Nanobody variants against the mRNA interferase YoeB

The target is the mRNA interferase YoeB from the Terrabacteria group.

Target sequence: MNFNTRGGLKLQIEISNKKLGKKLYDLNALSKDIGFEMAKKLKQRISELDAAENFKEYLDTGLGDPHPLVGNLDKHFGIKINKNYRLIVEPLSEKLDNNSLKKCEKVNLKGVADYHDGKCEWLIP

Starting nanobody, numbered sequentially like the target: EVQLVESGGGVVQPGRSLRLSCAASGFLFGFNNMHWVRQAPGKGLEWIGYILFDENGKYNPSLKSLVTISRDDSTNTLYLQMNSLRAEDTAIYYCAKGSPFDSGSSDPGSFDYWGKGTLVTVSS

Every structure and outcome here is a model's prediction, not an experimental measurement.

1. G57I, in the binder's CDR2, raises predicted affinity. Neither glycine nor isoleucine keeps a contact with the target, but the nanobody shifts position. The backbone of binder G30 gains a hydrogen bond to target K43, binder L45 and F53 settle against target M1 and Q44 respectively, and binder Y113 loses its packing against target N4. The benefit seems indirect, perhaps from restricting a flexible backbone. G57I joins the baseline.

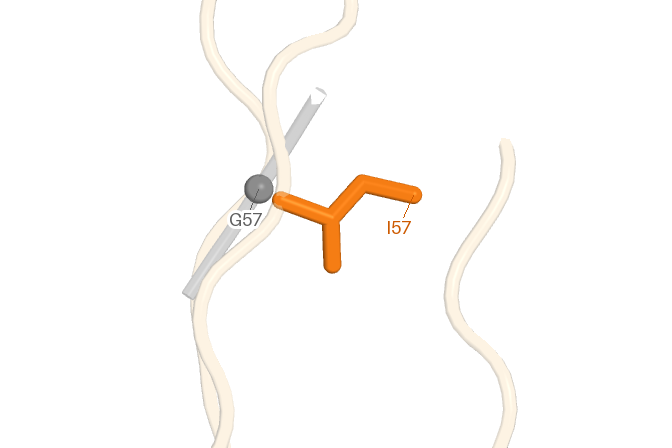
G57I, with the old binder overlaid on the new pose, the old side chain gray and the new one orange; target residues, blue in close-ups, are too distant to appear. The close-ups each come from a single predicted structure, whose polar contacts are dashed; the description keeps to bonds found in a majority of the models.

2. G30Q and F31A together, in CDR1, make predicted affinity fall sharply. In the baseline, binder F31 lies against target L24, Y25, K43, I46 and S47, all in helices, and the backbones of binder G30 and F31 hydrogen-bond to target K43 and S47 respectively. The model cannot place the variant reliably. Losing the aromatic ring is a plausible cause, but the two substitutions cannot be separated. Neither is kept.

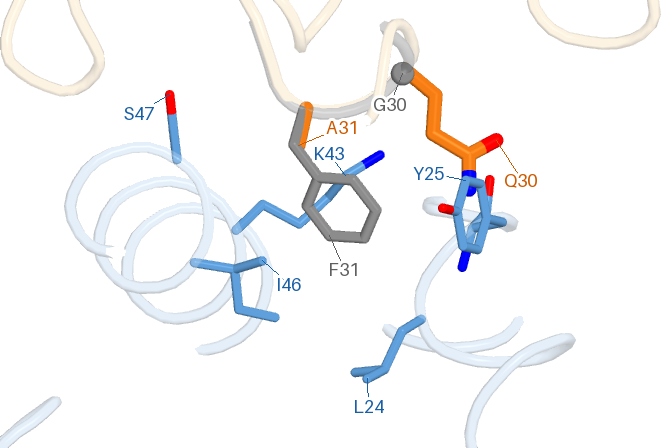
G30Q and F31A, overlaid on the earlier pose, with target L24, Y25, K43, I46 and S47.

3. D54L, in CDR2, gives a much poorer predicted binder. The aspartate forms a salt bridge with target K40, whereas leucine rests against target L27 and F36. Target Q44 also loses its packing with binder F53 and its hydrogen bond to the backbone of binder P100. The new hydrophobic contacts apparently do not repay these losses, and D54 stays.

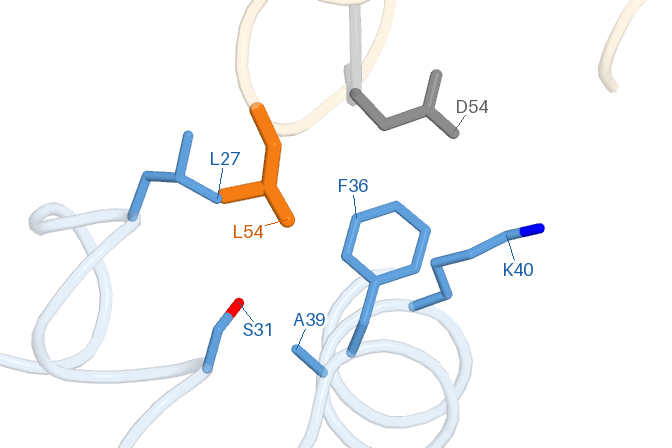
D54L with target L27, S31, F36, A39 and K40.

4. F53L, also in CDR2, is predicted to weaken binding. Phenylalanine lies along target K43 and Q44, while leucine, in a shifted pose, makes a backbone hydrogen bond to K43. Binder Y94 and F101 lose their packing against target F3 and E48 respectively, and binder P100 loses its bond to target Q44. The broad ring may help seat the whole nanobody, and it is retained.

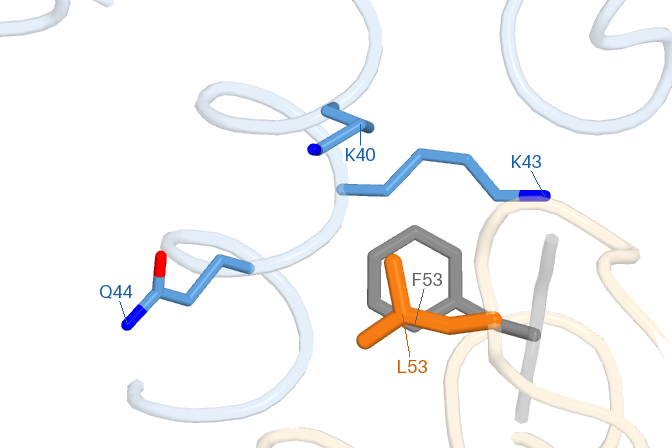
F53L with target K40, K43 and Q44.

5. With L28K in CDR1 and F101N in CDR3, the nanobody is far less likely to bind, by the model. Binder L28 normally covers target I13 and D50, with a backbone hydrogen bond to D50, and binder F101 meets target E48 and L63. No dependable pose emerges for the variant. Both substitutions put a polar group beside a hydrophobic target residue, so either could be responsible. The baseline stands.

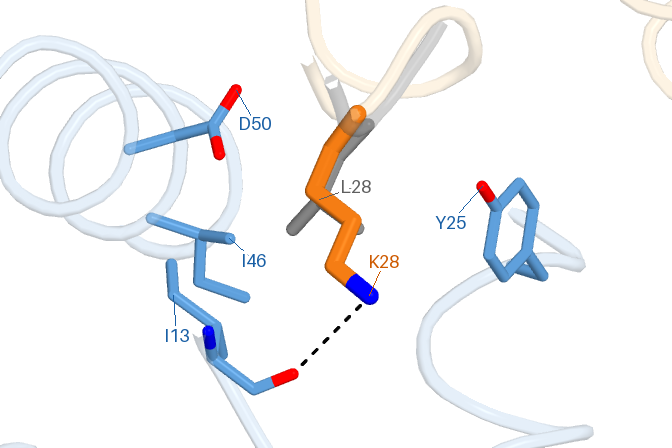
L28K with target I13, Y25, I46 and D50.

6. G26Y and G30R, both in CDR1, lower predicted affinity greatly. Beforehand, binder G26 only grazes target K10, and binder G30 bonds through its backbone to target K43. Afterwards, the binder's placement is uncertain. Large side chains may crowd or reshape the loop, and arginine would bring positive charge near target K43, but neither effect is isolated. Both glycines stay.

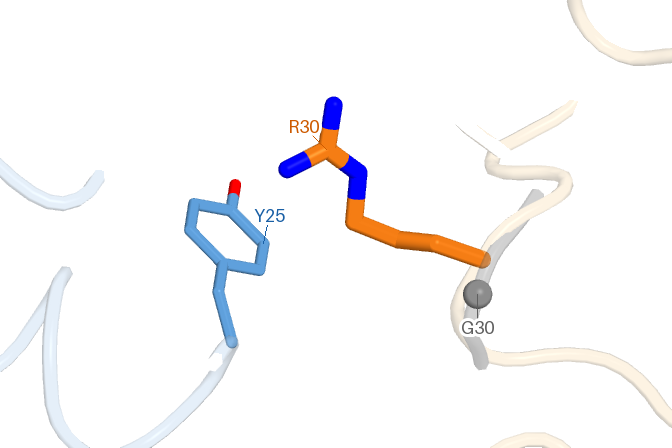
G30R with target Y25.

7. E55G and K58G, in CDR2, are predicted to strengthen binding. Neither position has a lasting contact with the target before or after, so the contacts do not explain the gain. Removing the two charged side chains may let the loop settle differently, though the share of each is unknown. Both substitutions enter the baseline alongside G57I.

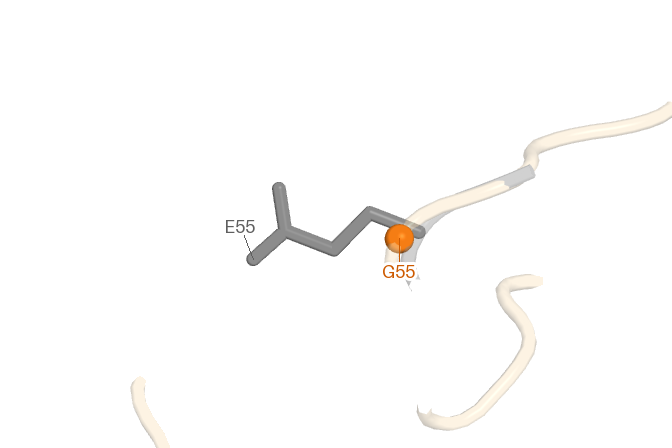
E55G, with no target residue near enough to draw.

8. L28D in CDR1 with P100N in CDR3 yields a far poorer predicted binder. In the baseline, binder L28 contacts target I13 and D50, while binder P100 fits against target S47, E48 and A51 and bonds through its backbone to target Q44. The model finds no convincing arrangement for the variant. Aspartate could repel target D50, and losing proline could loosen CDR3. The pair is dropped.

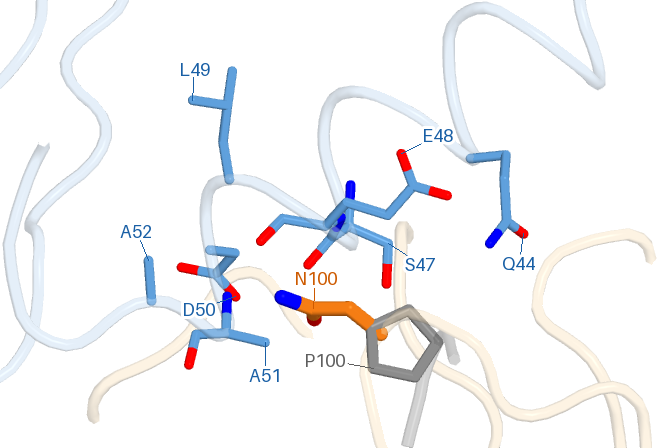
P100N, overlaid on the earlier pose, with target residues including Q44, S47, E48 and A51.

9. G26L alone causes a large fall in predicted affinity. Glycine brushes target K10 and Q12, leucine brushes only K10, and binder D54 gains packing against target K40. These small differences do not account for the result. Since tyrosine here also accompanies a large loss in step 6, CDR1 may need a backbone shape that glycine adopts most easily. G26 is kept.

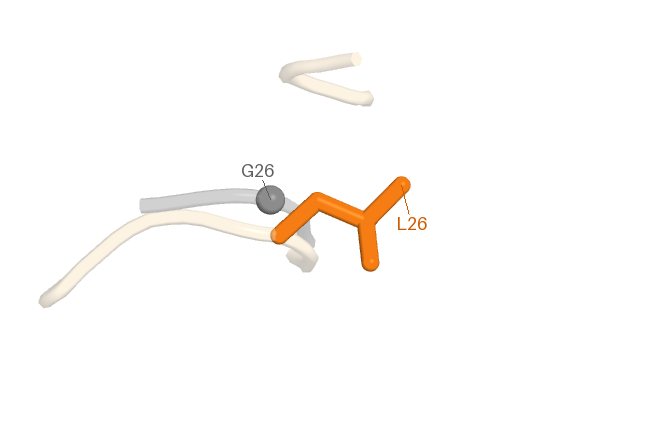
G26L, with no target residue within drawing distance.

10. D112N, in CDR3, is predicted to weaken binding severely. Aspartate makes only glancing contact with target R6 and A51, as asparagine does with target T5 and R6. The side chains are similar in size, which points to the lost negative charge. It may attract target R6 at a distance or support the binder's own loop, but the contacts do not settle this. The baseline keeps D112.

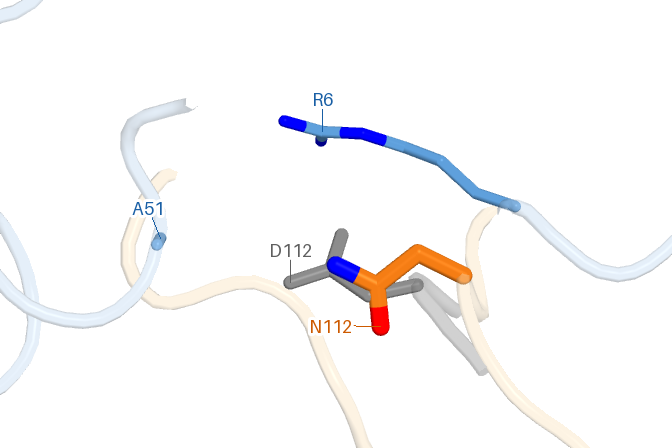
D112N with target R6 and A51.

11. N32F in CDR1 and P100G in CDR3 leave the design much less likely to bind, by the model. Binder N32 hydrogen-bonds to target S47 and D50 in the baseline, and binder P100 sits on the same helical stretch. The variant has no trustworthy pose. Phenylalanine cannot make asparagine's side-chain bonds, and glycine lacks proline's ring and rigidity, so either or both may matter. Neither is carried forward.

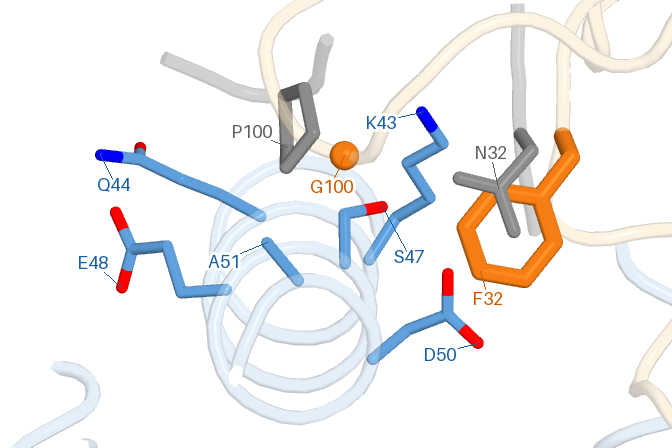
N32F and P100G with target K43, Q44, S47, E48, D50 and A51.

12. F101Y, in CDR3, gives a better predicted binder. Tyrosine preserves the ring's packing against target E48 and L63, adds packing against target A51, and hydrogen-bonds to the backbone of E48. Binder N32 loses its bond to target D50. The added hydroxyl probably supplies a polar anchor without sacrificing the aromatic fit. F101Y becomes part of the baseline.

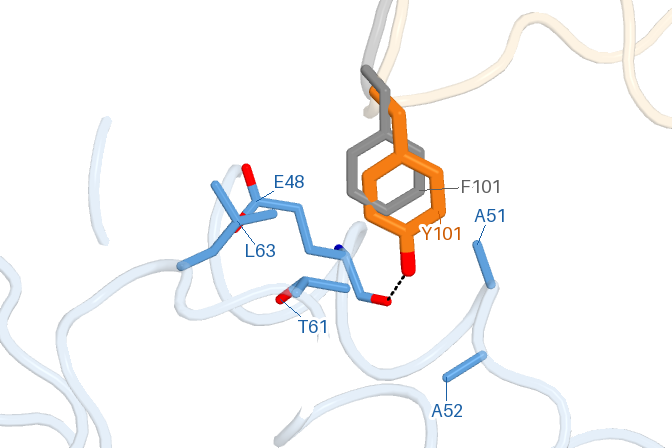
F101Y with target E48, A51, A52, T61 and L63.

13. With F31M, in CDR1, predicted affinity falls. Methionine keeps the contacts with target L24, K43 and I46 and the backbone bond to target S47. It also packs against S47, but no longer reaches target Y25. Elsewhere, binder N32 regains its bond to target D50, binder Q39 meets target M1, and binder Y101 loses target A51. A flexible chain seems to fill this largely hydrophobic site less well than a ring, and F31 remains.

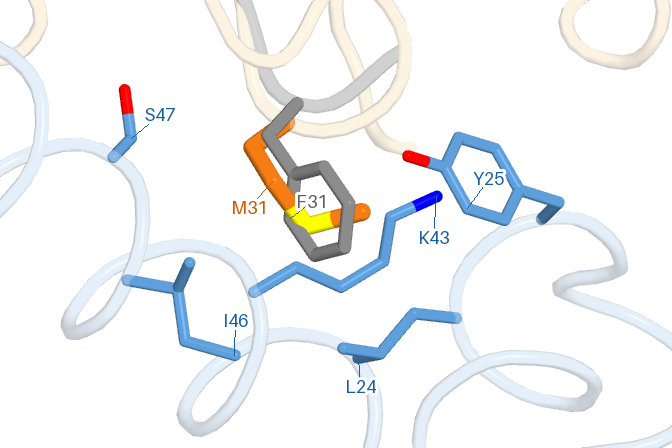
F31M with target L24, Y25, K43, I46 and S47.

14. F31V combined with P100Y is predicted to weaken binding greatly. The original binder residues pack against the target's helices, F31 around L24, Y25 and I46 and P100 around S47, E48 and A51. The variant cannot be positioned with confidence. Valine may be too short for the first site and tyrosine too bulky for the second, though their separate effects are unknown. The baseline is unchanged.

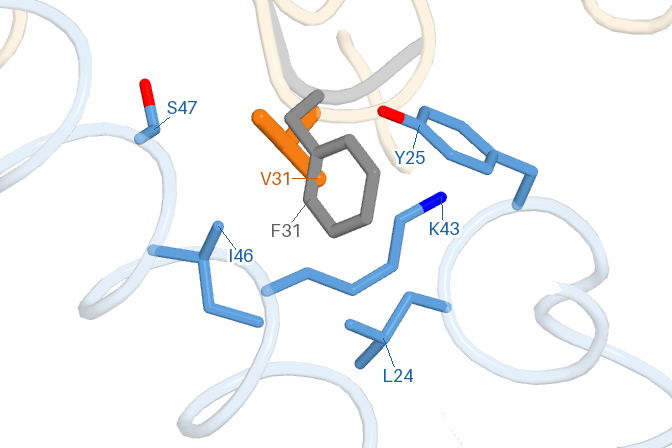
F31V with target L24, Y25, K43, I46 and S47.

15. I57T, in CDR2, leaves predicted affinity about level. Neither residue holds a target contact, although binder F53 gains packing against target K40. Threonine and isoleucine both branch close to the backbone, so this result and step 1 suggest that backbone restraint matters more here than hydrophobicity. The baseline retains I57.

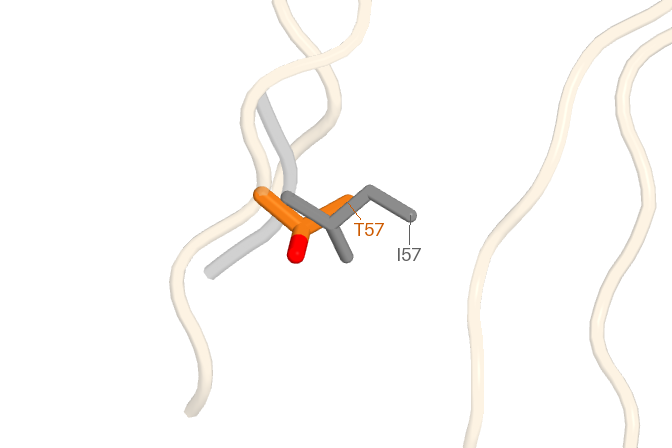
I57T, with no target residue close enough to show.

The best design is the baseline from step 12, carrying E55G, I57 in place of glycine, K58G and F101Y. It is a far better predicted binder than the start, and its interface is modelled with confidence.

Final sequence: EVQLVESGGGVVQPGRSLRLSCAASGFLFGFNNMHWVRQAPGKGLEWIGYILFDGNIGYNPSLKSLVTISRDDSTNTLYLQMNSLRAEDTAIYYCAKGSPYDSGSSDPGSFDYWGKGTLVTVSS

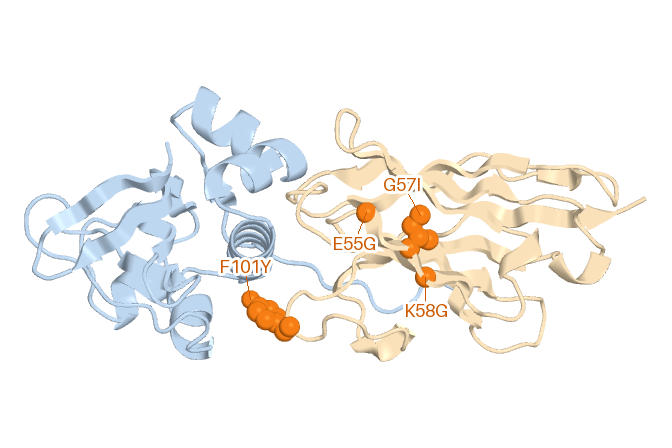
The final complex, with the target pale blue, the binder pale orange and the side chains that differ from the start as orange spheres.

The predictions favor a binder that covers the target's helical face from K40 to A51 with rings and well-placed polar groups. Single substitutions give the clearest evidence. Binder position 31 favors phenylalanine, reaching target L24, Y25 and I46, and position 53 favors phenylalanine along target K43 and Q44. Position 54 favors aspartate opposite target K40, while position 101 favors tyrosine, which both packs and bonds to the target backbone at E48.

The model also appears to favor hydrophobic L28, small G30, hydrogen-bonding N32 and rigid P100 in the binder, although these are changed only in paired substitutions. Binder framework residues L45, Y94 and W114 gather around target F3, but their importance is untested.

By these predictions, the things to avoid are replacing the interface rings, removing the binder's negative charge at D54 or D112, and adding bulk at its G26. Away from direct contact, the favored CDR2 has isoleucine or threonine at position 57, together with the glycine pair at 55 and 58.